The target is a DUF2958 domain-containing protein from Methylobacterium.

Target sequence: MRGTLIYPHERKALEANGLTAVRRRQTDFAPVVRLWFQTSPLSWLLTHTLPENGDMAYGLAVQGGSEPSYELGYWSLAAFESFNQGDPRTGIISSSVFQVHAPLSSYIRALVRRRVWGY

Starting nanobody sequence: EVQLVESGGGTVQPGGSLRLSCEVSGTTRNILSTGWDRQAPGKQRELVATIYTDGSTYYADSVKGRFAISRDKDKNTVYLEMNNLKPEDTAVYYCDVVRFNLRDITRITSWGQGTQVTVSS

Folding the sequences together gives this model.
């Protein structure tokens, strides 16, 4: 099990993408880190933080199970860490997504195809 | 909002068995776990057993080996099979559901009305 939900190098990559988003008007990055529940089919693919508020991370939340869905949005990194202080059996864990080079939009397209075709 | 309907409570002799049922309906998105708590007269409510979305389980030490929790996903129903019941198992048993609030990253717990289990000789 990882000792830190979001490692310093992941945090720097999220921040770097956030600066690039402002500087180059690019928002469709490959995910930097994936957060997920150990006991639930709920996960997030996070791409960047806001330069003016580095606690707020943008990404894609994916809800699996019998009624799958997804949501784009901003989430507080501190809120994820605070959640883990509650019941560790339902805690959120993370992994690096450094082997994934597809932009976030490609994951959304895959999810939309499944939903449109009744999966 | 989640609706929880418990059934299966009753009176049995020591050593007997009961099966509690909890039917979960309404908004069932983002469920992290479903389980059972109990509260005996004059005591604090305690966690008895929990089943998580991935099917893993937890049991309190006092019921381990005697109680079994299971889920029928097709019926959105969770069961607590209680075997080798003892007088100290006498309590009101409450079904609980823990949901995740995606908006603010918090837990929301809902409880049922409870069902009485009485073990008397």

Every structure and every change in binding described here is a computed prediction, not a measurement.

## Step 1: positions 30 and 100

Variant N30->Y/F100->L gives a predicted affinity gain over the starting design and becomes the reference, the design on which further changes are made. Binder N30 only grazes target L42 and Q63, whereas the larger tyrosine rests against both. Binder L100 keeps the phenylalanine's contacts with target F37, W44 and F83, and a salt bridge appears between framework D37 and target R89. Either change could account for the gain.

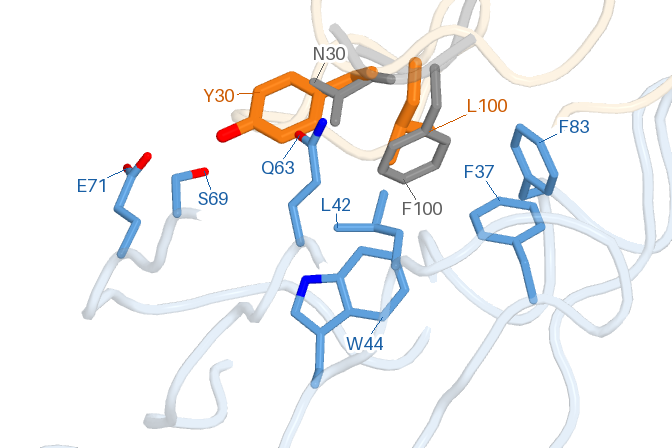
F100->L and N30->Y near target F37, L42, W44, Q63 and F83, with old side chains gray, new ones orange and target residues blue. Each close-up shows one of several predicted models, with close polar atoms joined by dashes; a bond that most other predictions lack is treated as absent in the text.

## Step 2: positions 32, 52 and 102

If L32->E/Y52->F/L102->I is introduced, the predicted verdict for binding is severe impairment. Binder E32 gains a hydrogen bond to target T90 but puts a charge beside target F37. Binder F52 lacks the tyrosine's hydrogen bond to the target R89 backbone, and binder I102 loses target A61 and E71. Any of these could be costly, and none is kept.

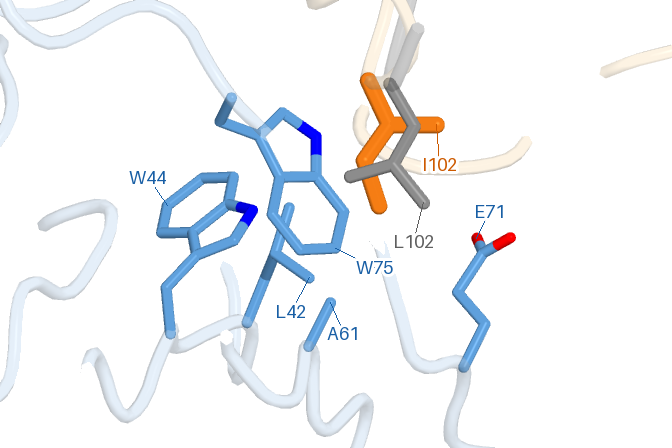
L102->I beside target W44, A61, E71 and W75.

## Step 3: position 107

With R107->P in place, the binder is predicted to outperform the reference, and the change is kept. The CDR3 arginine lies along target F83, G86, D87 and T90, hydrogen bonding to T90 and the F83 backbone. Proline retains only nonpolar contact with target F83 and T90. The contacts do not explain the gain, though proline may stiffen the loop in a useful shape.

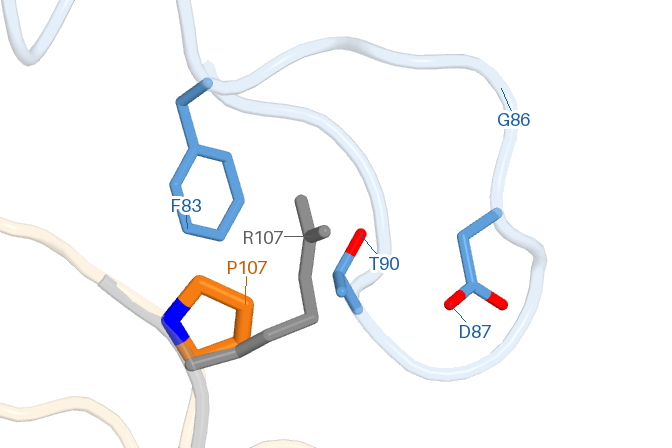
R107->P beside target F83, G86, D87 and T90.

## Step 4: positions 28, 31 and 53

Variant T28->I/I31->L/T53->P brings a predicted affinity gain and becomes the reference. Binder L31 forms a backbone hydrogen bond with target S40, which isoleucine only brushes. Binder P53 stays against target S40 and P41 but gives up the threonine's backbone bond to target T39. Binder position 28 has no steady contact either way. Better-arranged CDR1 and CDR2 backbones are a plausible cause, but no change is isolated.

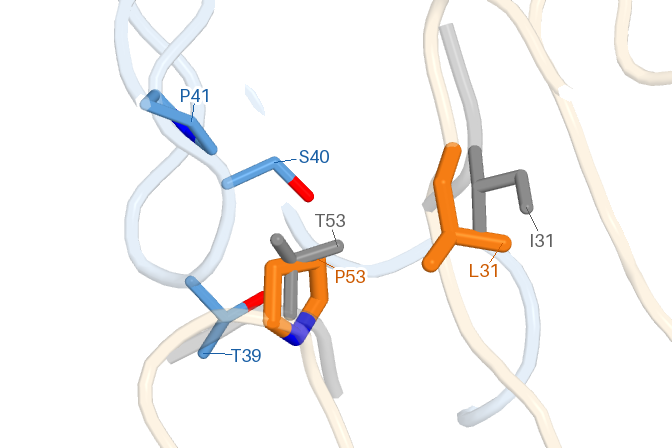
T53->P and I31->L beside target T39, S40 and P41.

## Step 5: positions 33 and 58

If S33->P/Y58->T is introduced, binding is expected to suffer, so the reference stands. Binder P33 touches target R89 and T90 but lacks the serine's hydrogen bond to the R89 backbone, while binder T58 no longer reaches target P88. The salt bridge from binder D37 to target R89 also goes, suggesting a looser hold on this part of the target.

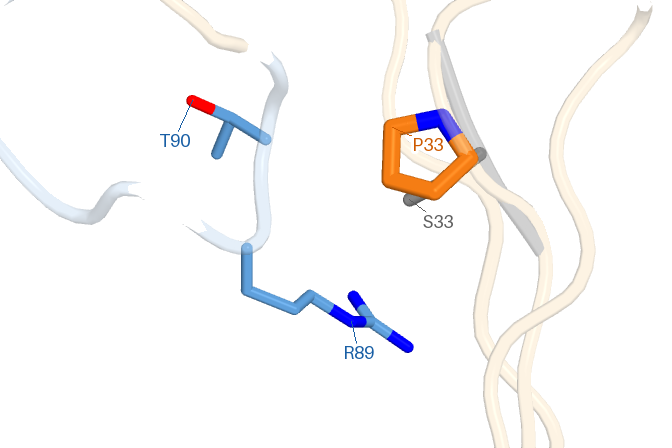
S33->P beside target R89 and T90.

## Step 6: position 58

With Y58->N in place, the binder matches the reference in predicted binding, and the change is not adopted. The CDR2 tyrosine leans on target P88, which asparagine hardly reaches. That ring contact appears to contribute little.

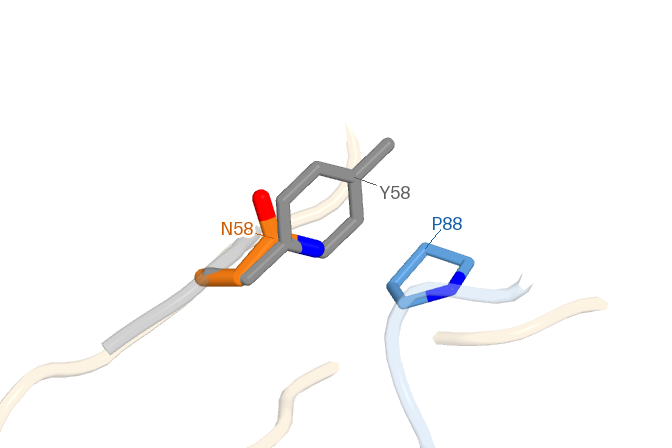
Y58->N beside target P88.

## Step 7: positions 54, 98 and 104

Variant D54->T/V98->I/D104->I leaves predicted affinity about level and is not carried forward. Binder T54 preserves the backbone-to-backbone hydrogen bond with target T39, and binder I98 meets target R89 as valine does. Binder position 104 stays at the fringe of target A79. The salt bridge from binder D96 to target R89 disappears without an evident net cost.

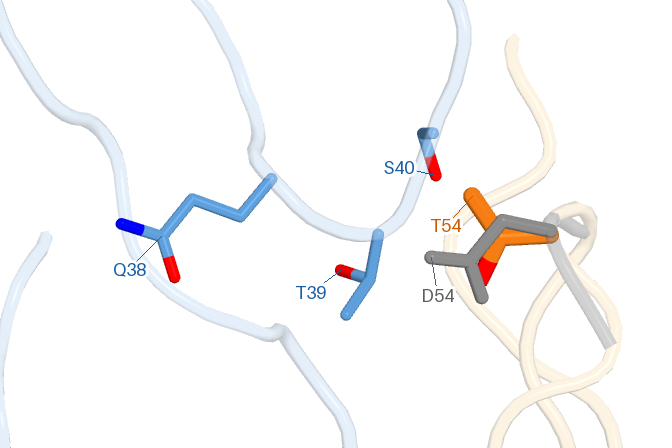
D54->T beside target Q38, T39 and S40.

## Step 8: position 52

If Y52->V is introduced, the computed verdict is impaired binding. The CDR2 tyrosine spans target T39 and P88 and hydrogen bonds to the P88 backbone, whereas valine reaches only T39. Binder S33 and D37 also lose their bonds to target R89. The tyrosine, which is retained, may therefore help position this target segment for neighboring binder residues.

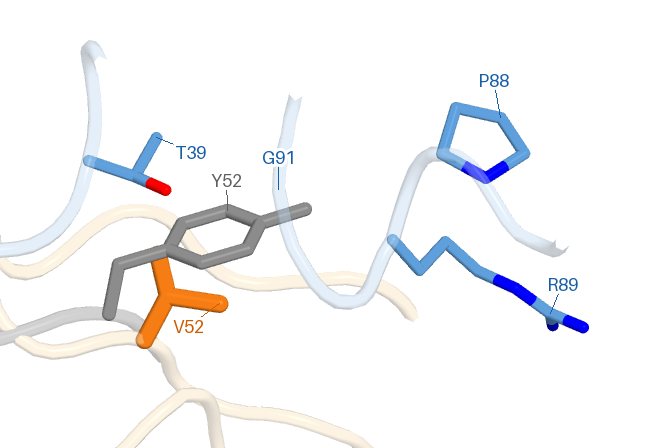
Y52->V beside target T39, P88, R89 and G91.

## Step 9: positions 30, 56 and 100

With Y30->L/S56->Y/L100->Q in place, the binder is predicted to fall far below the reference. The variant cannot be placed reliably on the target, so its contacts are unknown. In the reference, binder Y30 covers target L42 and Q63, binder S56 skims target T39, and binder L100 sits among target F37, L42, W44 and F83. A polar amide in that hydrophobic pocket is a plausible liability, but the other changes may contribute.

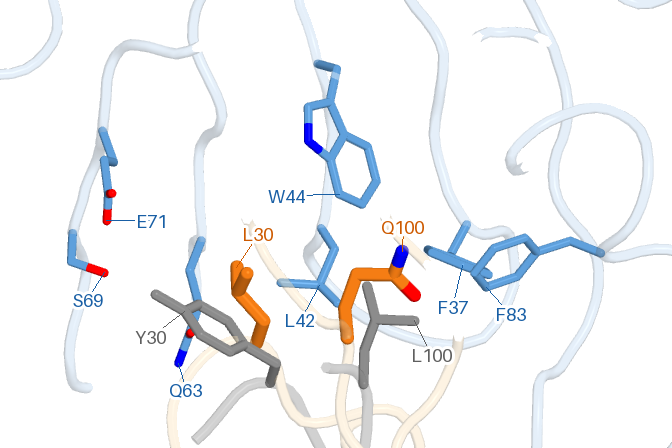
L100->Q and Y30->L with target F37, L42, W44, Q63 and F83.

## Step 10: positions 100 and 102

Variant L100->W/L102->F produces a large predicted affinity loss. Binder W100 keeps target W44 and F83 but trades F37 and L42 for W75. Binder F102 retains its backbone bond to target W75 while leaving W44 and A61 for E71. The larger rings seem to fit this surface less well than the leucines, which both stay.

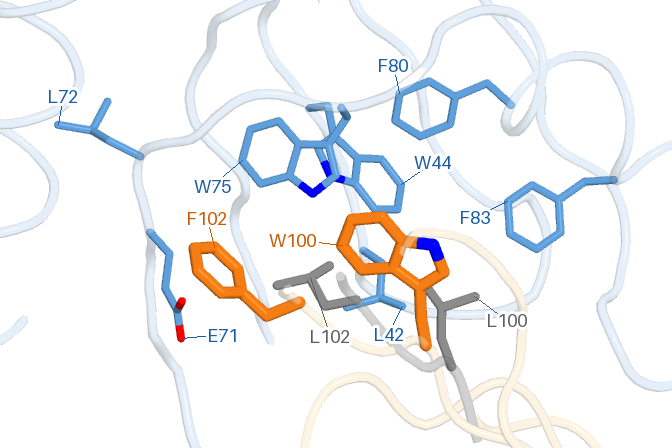
L100->W and L102->F near target L42, W44, E71, W75 and F83.

## Step 11: position 54

If D54->N is introduced, essentially no change in binding is predicted, and the reference keeps aspartate. Asparagine maintains the backbone pairing with target T39 and adds a hydrogen bond to the target Q38 backbone. The extra bond may do little more than replace one made with water, and the aspartate's charge appears dispensable.

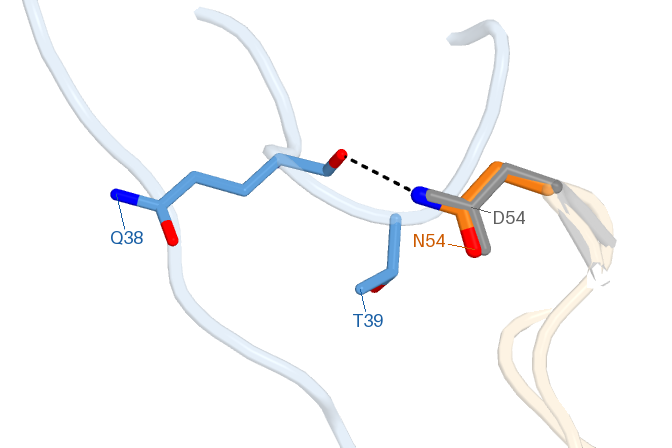
D54->N beside target Q38 and T39.

## Step 12: position 100

With L100->Y in place, the binder is predicted to underperform the reference by a wide margin. Tyrosine touches target F37, L42, W44 and F83 just as leucine does, so the contact partners alone do not explain the loss. A likely cost is fitting a rigid ring and a polar hydroxyl into a nonpolar pocket.

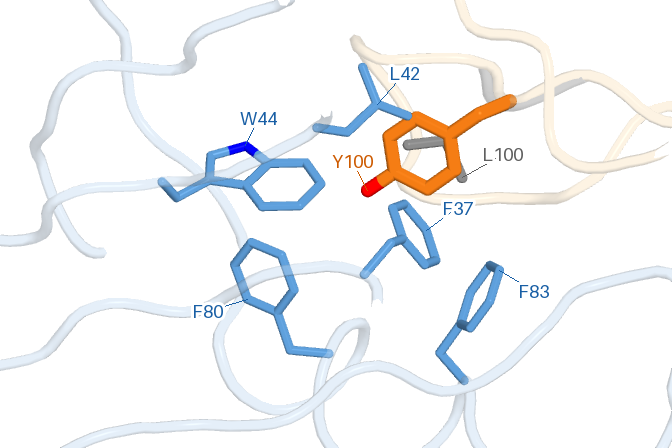
L100->Y among target F37, L42, W44, F80 and F83.

## Step 13: position 52

Variant Y52->D shows a predicted affinity loss and is set aside. Aspartate hydrogen bonds to target T39 but is too short to maintain the tyrosine's contact and hydrogen bond with target P88. As with valine, binder S33 lets go of target R89. A new polar contact on one side apparently cannot replace a side chain that spans both.

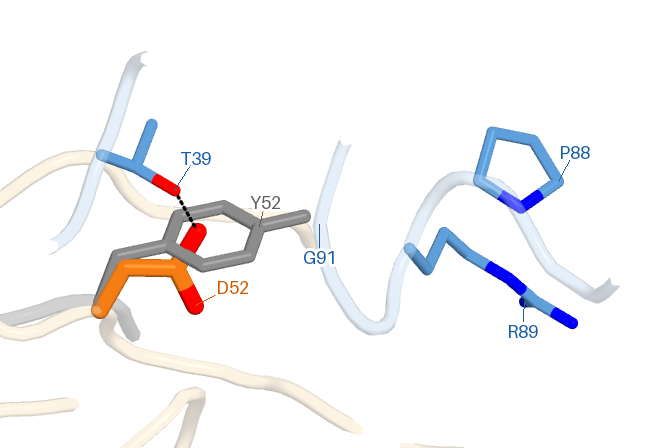
Y52->D beside target T39, P88, R89 and G91.

## Step 14: positions 100 and 103

If L100->M/R103->L is introduced, modelled binding stays about the same, and neither change is kept. Binder M100 holds target F37, L42 and F83, though not W44. Binder position 103 goes from a glancing contact with target W75 to no steady contact. Methionine is flexible and nonpolar, which probably lets it stand in for leucine.

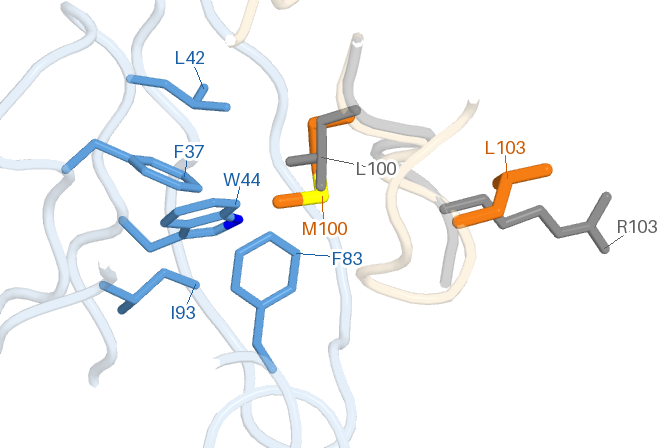
L100->M and R103->L with target F37, L42, W44, F83 and I93.

## Step 15: positions 52, 53 and 56

With Y52->G/P53->N/S56->R in place, the binder is expected to trail the reference badly. Binder G52 has no side chain to reach target P88 and scarcely meets target T39. Binder N53 restores a backbone bond to target T39, while binder R56 only grazes target Q38. Losing the tyrosine fits the earlier declines, and extra CDR2 flexibility from adding glycine and removing proline may deepen this one.

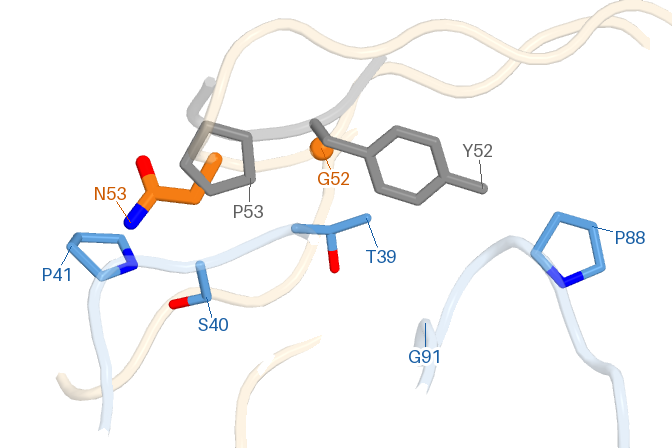
P53->N and Y52->G near target T39, S40, P41 and P88.

## Step 16: position 100

Variant L100->T causes a large loss of predicted affinity. Threonine makes only faint contact with target L42 and F83 and none with F37 or W44. Nearby, binder L102 no longer rests against target W75. The short, partly polar side chain probably leaves the pocket underfilled.

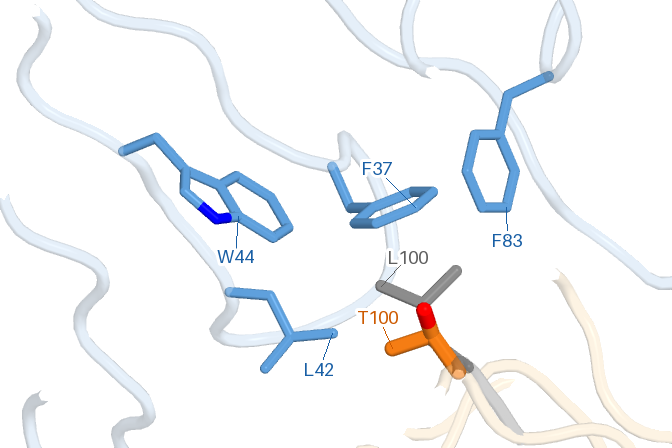
L100->T among target F37, L42, W44 and F83.

## Step 17: positions 100 and 105

If L100->R/I105->M is introduced, the prediction is severely impaired binding. Binder R100 forms a salt bridge with target E71 but abandons F37, L42 and F83. Binder M105 extends to target F37 and F83, while binder L102 loses target W44, A61 and its backbone bond to W75. The new charge pair seems unable to offset this disruption of CDR3, although the methionine's own effect is unknown.

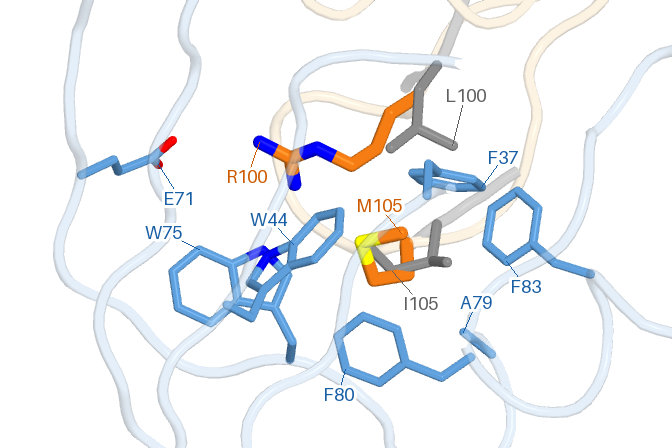
I105->M and L100->R near target F37, W44, E71, W75, F80 and F83.

## Step 18: positions 30, 33 and 56

With Y30->Q/S33->A/S56->P in place, the binder underperforms the reference in computed binding. Binder Q30 still meets target L42 but swaps the ring's packing against target Q63 for a backbone hydrogen bond. Binder A33 loses the serine's hydrogen bond to target R89, and the salt bridge from binder D96 goes too. Binder P56 has no steady contact. A weaker hold around target Q63 or R89 could explain the decline.

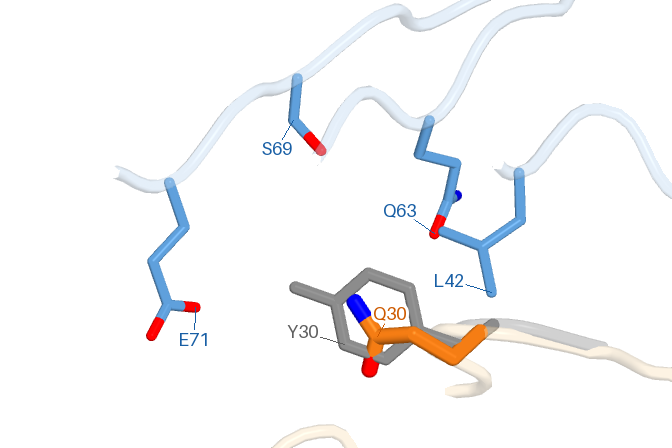
Y30->Q beside target L42, Q63, S69 and E71.

## Step 19: position 31

Variant L31->R lowers predicted affinity and is not kept. The backbone hydrogen bond to target S40 survives, so the direct contact does not explain the loss. Elsewhere, binder L32 shifts from target T90 to F83, and binder S33 releases target R89 as binder Y52 engages it. Arginine may act indirectly by altering how CDR1 sits.

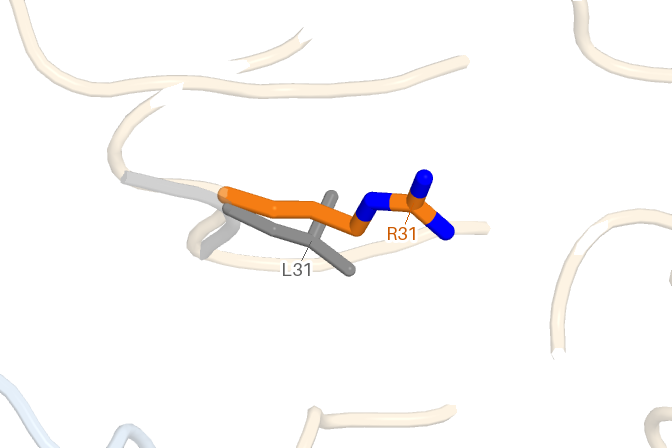
L31->R, with no target residue close enough to be drawn.

## The final design and the target's preferences

The best design is the reference established in step 4, carrying T28->I/N30->Y/I31->L/T53->P/F100->L/R107->P. It is predicted to bind far better than the starting nanobody, and its interface is modelled with confidence.

Final sequence: EVQLVESGGGTVQPGGSLRLSCEVSGTIRYLLSTGWDRQAPGKQRELVATIYPDGSTYYADSVKGRFAISRDKDKNTVYLEMNNLKPEDTAVYYCDVVRLNLRDITPITSWGQGTQVTVSS

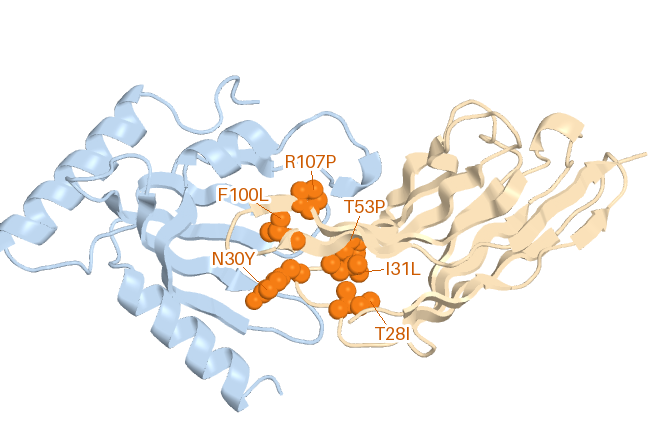
The whole final complex, with the target pale blue, the binder pale orange and side chains that differ from the start as orange spheres.

The predictions favor medium-sized aliphatic side chains in CDR3, with binder L100, L102 and I105 covering the hydrophobic surface formed by target F37, L42, W44, W75, F80 and F83. Binder position 100 has the clearest preference: leucine suits it and methionine appears tolerated. Tyrosine and threonine each sharply reduce predicted binding, as do combinations containing glutamine, tryptophan or arginine there.

Around target T39, P88 and R89, the predictions favor tyrosine at binder position 52 over the shorter residues tried. They also support keeping the small hydrogen-bonding S33 of the binder, though it is never changed alone. Binder D37 and D96 supply acidic partners for target R89, and binder D54 pairs with target T39 through its backbone. Binder positions 54 and 58 accept the neutral changes described without gaining from them.

Proline at binder position 107 is the only predicted gain traced to a single change. Binder Y30, against target L42 and Q63, and binder L31 and P53, along the target S40 loop, are favored as parts of combinations. The predictions argue against arginine at binder position 31, and against giving up well-fitted nonpolar contact for an extra hydrogen bond or salt bridge.